Client: The target is the retrovirus-related Pol polyprotein from transposon opus, from Gastropoda, possibly just one domain of it.

Target sequence: MSQPQGESIQALLAALTSQLQSMTVQPNISAVSLKLPEFWTTSPEVWFARVEAQFGTKNISTDKTKYDYVVSALDVKTAEEVQDVLVNPPDANKYSVLKRALLKAFGKS

Starting minibinder: NKKKKKKQEEILEELKIMRKELNQKQQEFQRKLQKAKDAGDEEEAASLRIAMKNYYKSQFLKLRKIAEKAKSQ

The two are predicted to dock like this:
Amino acid sequence: MSQPQGESIQALLAALTSQLQSMTVQPNISAVSLKLPEFWTTSPEVWFARVEAQFGTKNISTDKTKYDYVVSALDVKTAEEVQDVLVNPPDANKYSVLKRALLKAFGKS
Amino acid sequence: NKKKKKKQEEILEELKIMRKELNQKQQEFQRKLQKAKDAGDEEEAASLRIAMKNYYKSQFLKLRKIAEKAKSQ
């Protein structure tokens, strides 16, 4: 019957993890009007070429919208490699900055 | 000792701030989403849902880094 006087680190970590997991789990059906393939870590340049063709076909030109679609296509492991951009996105040119970061992390050097 | 205790207090404070900011952002998202739905703006509503998902993904990454700091203590 121990009740700590305020929240412990472990209690807060568990509570926040549960809260964030519940908020990132989609209902059983996605309502996204454009479906991008998951990011190809082994062929990022080809993936972007395909994605940009889809943006053109669907008339998606807004920097923020392109950024949002690309972020939604990243798995957790890939997102970790570019987490600085995701945690502190720039005010402008979000797509260009994210694209450059992904090509740097996974592109042929 | 004092260095370890101070570090844990900093981590605890960081988590409390994150919780407060997360709750505020959730309320902001819900207000904007309801406003878009009331206006019948389905494109804005869809954009907000994607932005919410992306925001929570970035916060999960941040939380994982904080958890690593706590584990190393």
């Amino acid at each position: 019957m121990s009740q700590p006087q305020g929240e412990s680190i472990q209690a807060l970590l568990a509570a926040l993890t549960s809260q964030l997991q519940s908020m990132t789990v989609q209902p059983n059906i996605s309502a996204v009007s454009l479906k991008l393939p998951e990011f190809w870590t082994t062929s990022p340049e080809v993936w972007f070429a395909r994605v940009e063709a889809q943006f053109g076909t669907k008339n998606i030109s807004t920097d923020k919208t392109k950024y949002d679609y690309v972020v939604s296509a990243l798995d957790v492991k890939t997102a970790e490699e570019v987490q600085d951009v995701l945690v502190n996105p720039p005010d402008a040119n979000k797509y260009s900055v994210l694209k450059r970061a992904l090509l740097k992390a996974f592109g042929k050097s | 000792n004092k260095k370890k205790k101070k570090k844990q207090e900093e981590i605890l404070e960081e988590l409390k701030i994150m919780r407060k900011e997360l709750n505020q952002k959730q309320q902001e998202f819900q207000r904007k989403l309801q406003k878009a739905k009331d206006a019948g703006d389905e494109e804005e509503a869809a954009s907000l849902r994607i932005a919410m998902k992306n925001y929570y993904k970035s916060q999960f990454l941040k939380l994982r880094k904080i958890a690593e700091k706590a584990k190393s203590q």

Consultant: All structures and effects on binding here are computed predictions, with no experimental test behind them.

Client: The first round makes Q8F, L12G, K57E and A70F in the binder. What happens?

Consultant: No real change is expected. The binder has no reliable placement with or without them, so there are no contacts to interpret. The starting design remains the current lead.

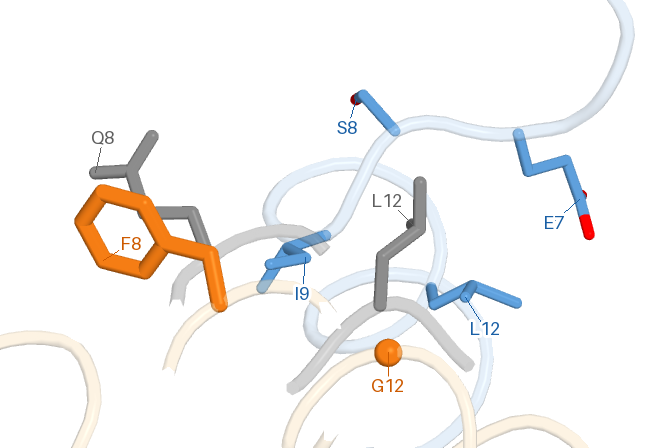
Binder substitutions L12G and Q8F near target E7, S8, I9 and L12, with old side chains gray, new ones orange and target residues blue. Only one of the repeated predictions is pictured each time, with dashes for its possible hydrogen bonds; the text counts only contacts that most of the models share.

Client: What about Q8N, K16R, Y56W and K65V?

Consultant: The prediction stays about level, and they are left behind. Binder N8 meets target I9, R16 pairs with target E7, W56 rests against target M23 and T24, and V65 grazes target Q83, all without a clear gain.

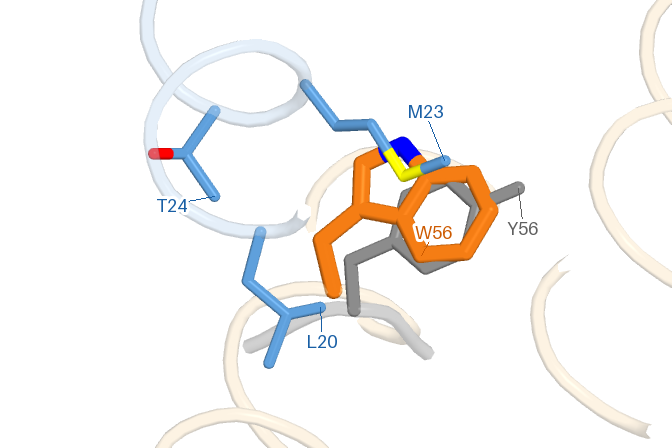
Y56W with target L20, M23 and T24.

Client: And K57L alone?

Consultant: That is expected to help, and it becomes the current lead. The binder now has a defined placement, with L57, in its second helix, against target A79. Leucine probably suits this nonpolar spot better than a charged lysine does.

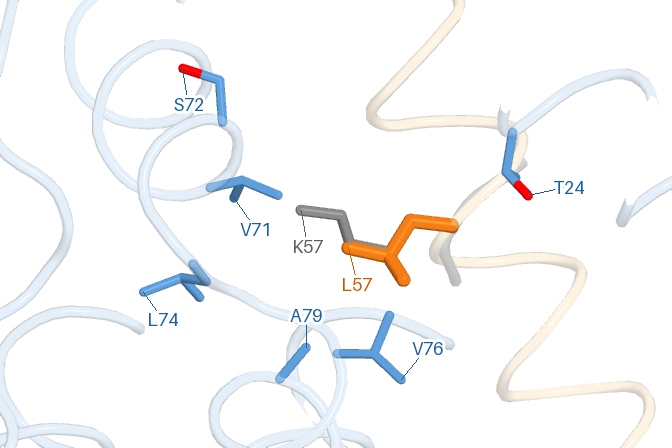
K57L with target V71, L74, V76 and A79.

Client: Next come L22T, K53G, N54Y and A67D.

Consultant: They are expected to hurt badly, and are dropped. The placement becomes uncertain again. In the current lead, L22 lies against target Q19 and L20, N54 hydrogen-bonds to target D68, and A67 touches target L13. Polar groups at greasy contacts, a crowding tyrosine or a helix-loosening glycine could each be responsible.

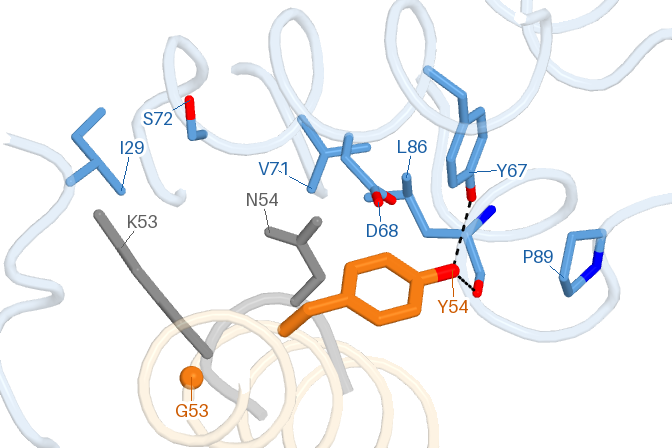
N54Y and K53G with target Y67, D68, V71 and S72.

Client: Does E42D make a difference?

Consultant: Essentially none is predicted, so E42 stays. Neither acidic side chain keeps a lasting contact with the target in this comparison.

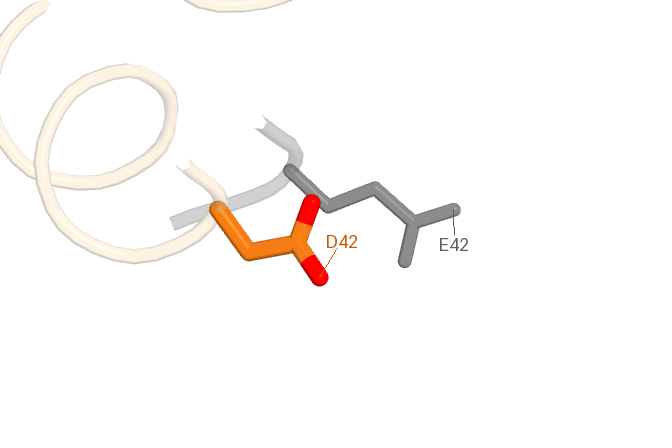
E42D, with no target residue close enough to be drawn.

Client: How do N54T, L61F and K65R fare?

Consultant: Together they are expected to help, and all enter the current lead. T54 keeps the hydrogen bond to target D68, though not the one to its backbone, and adds target Y67 to its contact with V71. F61 covers the same target residues as leucine, A79, E80, Q83 and L86, with a broader surface. R65 keeps the salt bridge to target D84, hydrogen-bonds to Q83 and reaches V87. A closer fit is plausible, but the credit cannot be divided.

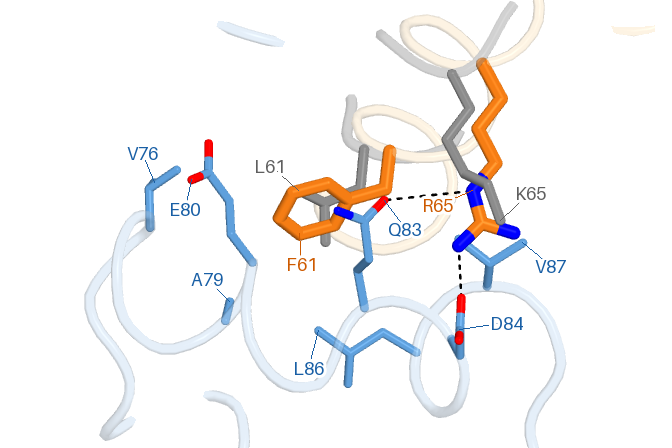
L61F and K65R with target A79, E80, Q83, D84, L86 and V87.

Client: Now L15Y, A46Q, S47N and L63F.

Consultant: This set should help too, by the predictions, and is carried forward. The binder shifts. Y15, in its first helix, keeps target I9 and L12 but leaves L13 and L16, while F63 trades target L13, L16, T17 and L20 for L12. Q46 and N47 only brush the target. The gain may come from the new placement, which brings binder M52 and K53 onto target M23 and binder Y56 onto target Q19.

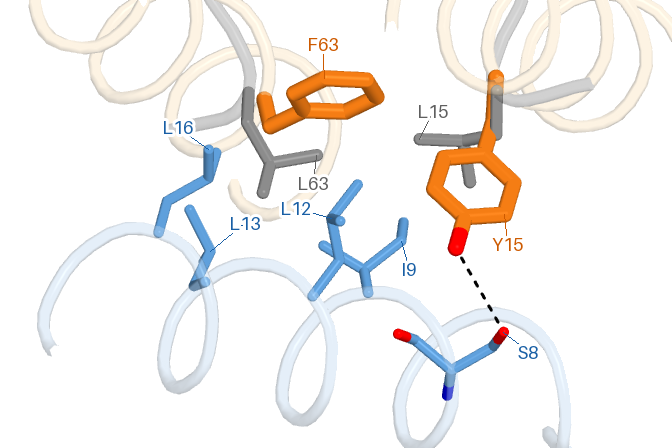
L15Y and L63F with target I9, L12, L13 and L16, the old binder laid onto the new pose.

Client: What do I11L, L22I and F63I do?

Consultant: The expected effect is neutral, and the current lead stands. The binder moves again: I22 meets target L20, I63 meets target L13, L16 and L20, and L11 skims target I9. The contacts from binder M52, K53 and Y56 just described disappear, so one nonpolar fit seems to replace another.

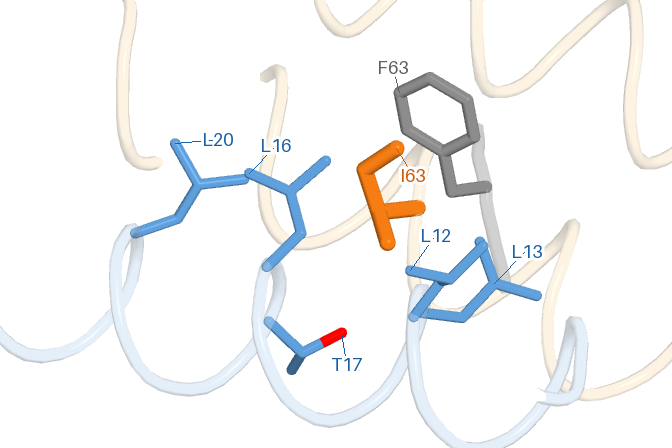
F63I with target L12, L13, L16 and L20.

Client: And L22M, K53Y and Q59S?

Consultant: These are expected to help, giving a new current lead. Lysine at 53 touched target M23 and S72; tyrosine also spans L20, T24 and V71, and its backbone hydrogen-bond partner is target L74 instead of S72. A ring with a polar tip seems well matched to this largely nonpolar site between target helices. M22 adds target L16 to L12, while position 59 still only grazes L16. Y53 changes the contacts most, though its share is not isolated.

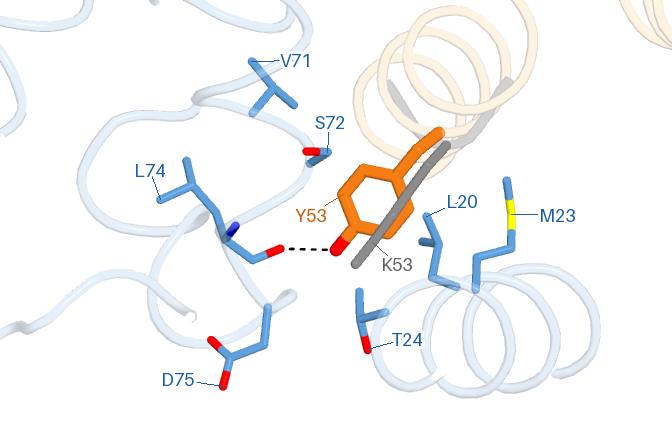
K53Y with target L20, M23, T24, V71, S72 and L74.

Client: Suppose we make Y53K, S58I, F63M and R64Q.

Consultant: Expect them to hurt a great deal; none is kept. K53 holds only target S72. Q64 loses arginine's salt bridge to target E80 and its contact with L13, and I58 cannot make serine's hydrogen bond to the backbone of target L86. As the binder shifts, M63 finds target L13, L16 and L20, apparently too little to compensate.

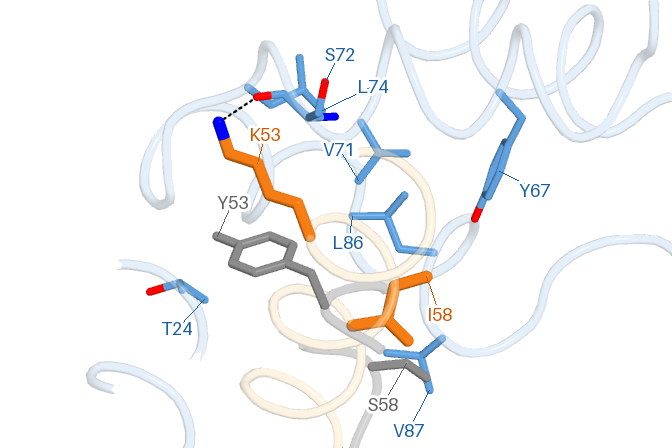
Y53K and S58I with target V71, S72, L74 and L86.

Client: What about M22I, Y53K and R64Y?

Consultant: Again they are expected to hurt severely, and are discarded. I22 and Y64 have no lasting target contacts, K53 reaches only target T24 and S72, and binder L57 loses target L20 and V76. This round and the previous one both remove Y53 and R64, suggesting that at least one matters greatly.

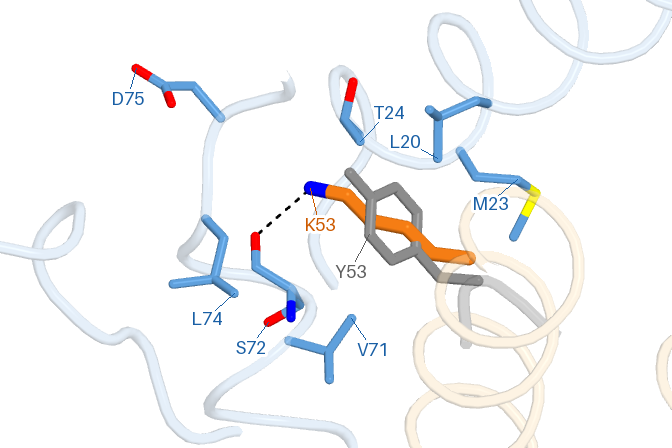
Y53K with target L20, M23, T24, V71, S72 and L74.

Client: And F61H by itself?

Consultant: That one substitution is expected to hurt sharply, so F61 stays. Histidine keeps target E80 and Q83 but loses the nonpolar A79 and L86, and binder T54 lets go of target Y67 and D68. Since leucine also reached A79 and L86, the site probably needs a hydrophobic side chain, which a polar ring cannot replace.

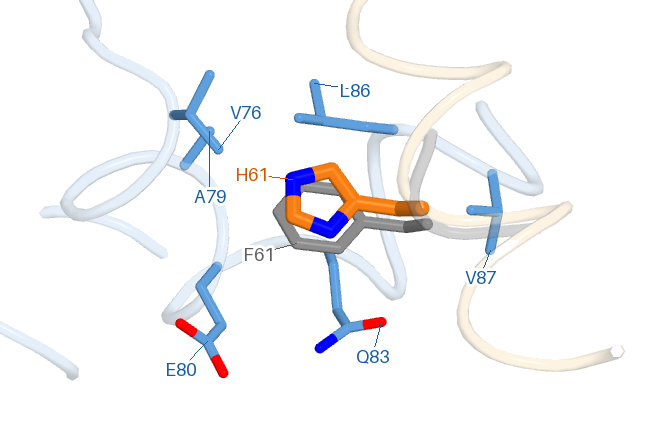
F61H with target A79, E80, Q83 and L86.

Client: How does F60L compare?

Consultant: It comes out about even in the predictions and is not adopted. Leucine keeps target V76 and swaps L13 and L16 for L20 and Q21 as the binder shifts. Binder Y53 loses target L20 and M23, but binder Y15 picks up target L13 and L16, which may balance things.

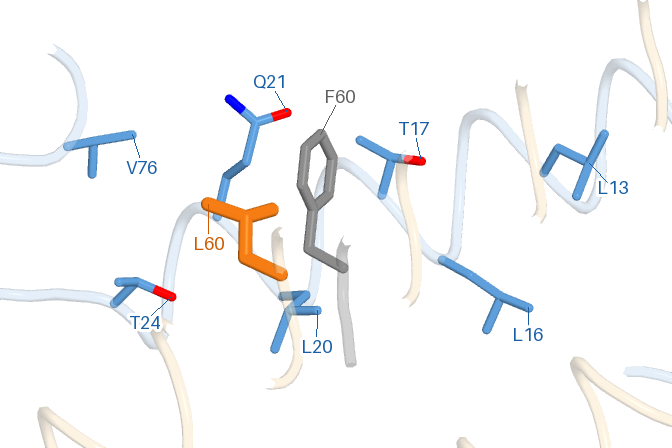
F60L with target L13, L16, L20, Q21 and V76.

Client: Next are Y15L, Q34K and I50N.

Consultant: They are expected neither to help nor to hurt, so the current lead holds. N50 keeps isoleucine's neighbours, target D68, Y69 and S72, and adds a hydrogen bond to S72. L15 keeps target I9 but loses L12, binder R64 loses some contact, and position 34 stays clear of the target. Gains and losses may cancel.

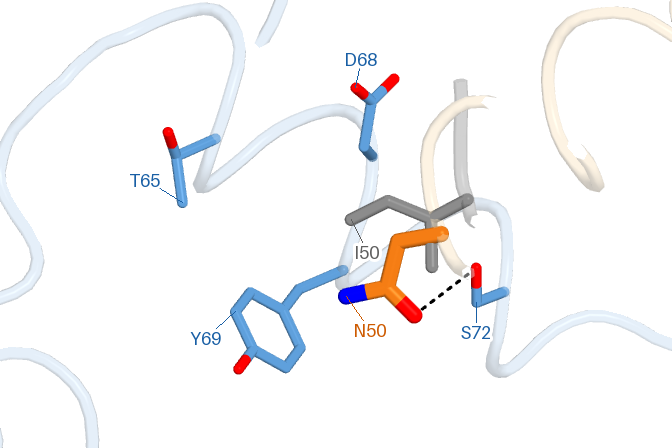
I50N with target D68, Y69 and S72.

Client: What happens with T54Y, F60R and A67F?

Consultant: They are expected to hurt heavily, leaving no dependable placement, and are set aside. Arginine puts a charge where F60 meets target L13, L16 and V76. The new rings may crowd target Y67 and V71 at position 54, and target I9 at 67. Any of these could be the cause.

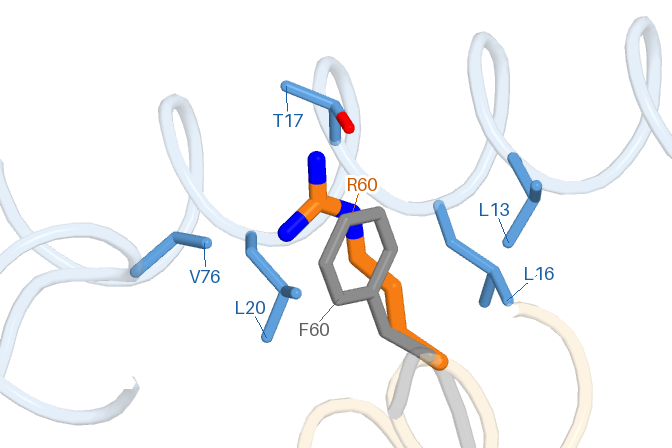
F60R with target L13, L16 and V76, the variant laid onto the earlier design's pose.

Client: And R19I, Y53H, L57W and I66L?

Consultant: This combination is expected to hurt, and is not kept. I19 loses arginine's hydrogen bond to target Q3. The binder shifts, with H53 leaving target L20, M23 and V71 for Q26, P27 and I29, and L66 meeting target L16 instead of I9. W57 keeps target V76 and A79 but loses L20 and L86; its bulk may be displacing the helix.

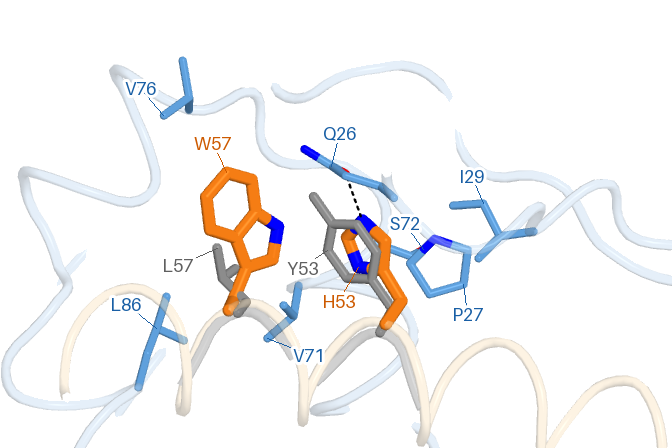
Y53H and L57W with target Q26, P27, I29, V71, V76 and L86, the old binder laid onto the new pose.

Client: Which design is best overall?

Consultant: The one from round nine, carrying the substitutions of rounds three, six, seven and nine. It is predicted to bind far better than the start, with a confidently modelled interface.

Final sequence: NKKKKKKQEEILEEYKIMRKEMNQKQQEFQRKLQKAKDAGDEEEAQNLRIAMYTYYLSSFFKFRRIAEKAKSQ

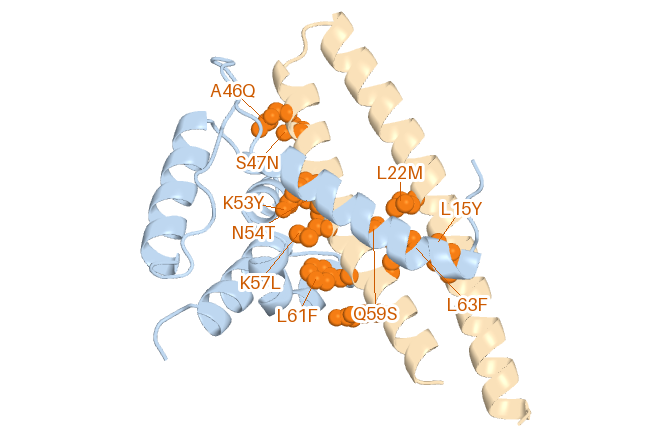
The final complex, with the target pale blue, the binder pale orange and side chains that differ from the start as orange spheres.

Client: So what does this target want from a binder?

Consultant: The predictions favor a helix presenting a hydrophobic face, with leucine at 57 and phenylalanine at 61 against target A79 and L86. Those positions have the clearest evidence, from single substitutions. They also favor tyrosine at 53 across target L20, M23 and V71, and phenylalanine or leucine at 60 against target V76. Nonpolar or aromatic side chains at 15, 22 and 63 cover the target's first helix, with some freedom of shape.

Around that core, the favored design has a compact hydrogen-bonding residue at 54 for target D68, serine at 58 for the backbone of target L86, and arginines at 64 and 65 for target E80 and D84.

The predictions argue against lysine at 57 and histidine at 61. Less certainly, since these changes came in groups, they discourage losing Y53 and R64, a charge at 60 or 67, and large rings at 54, 57 or 67.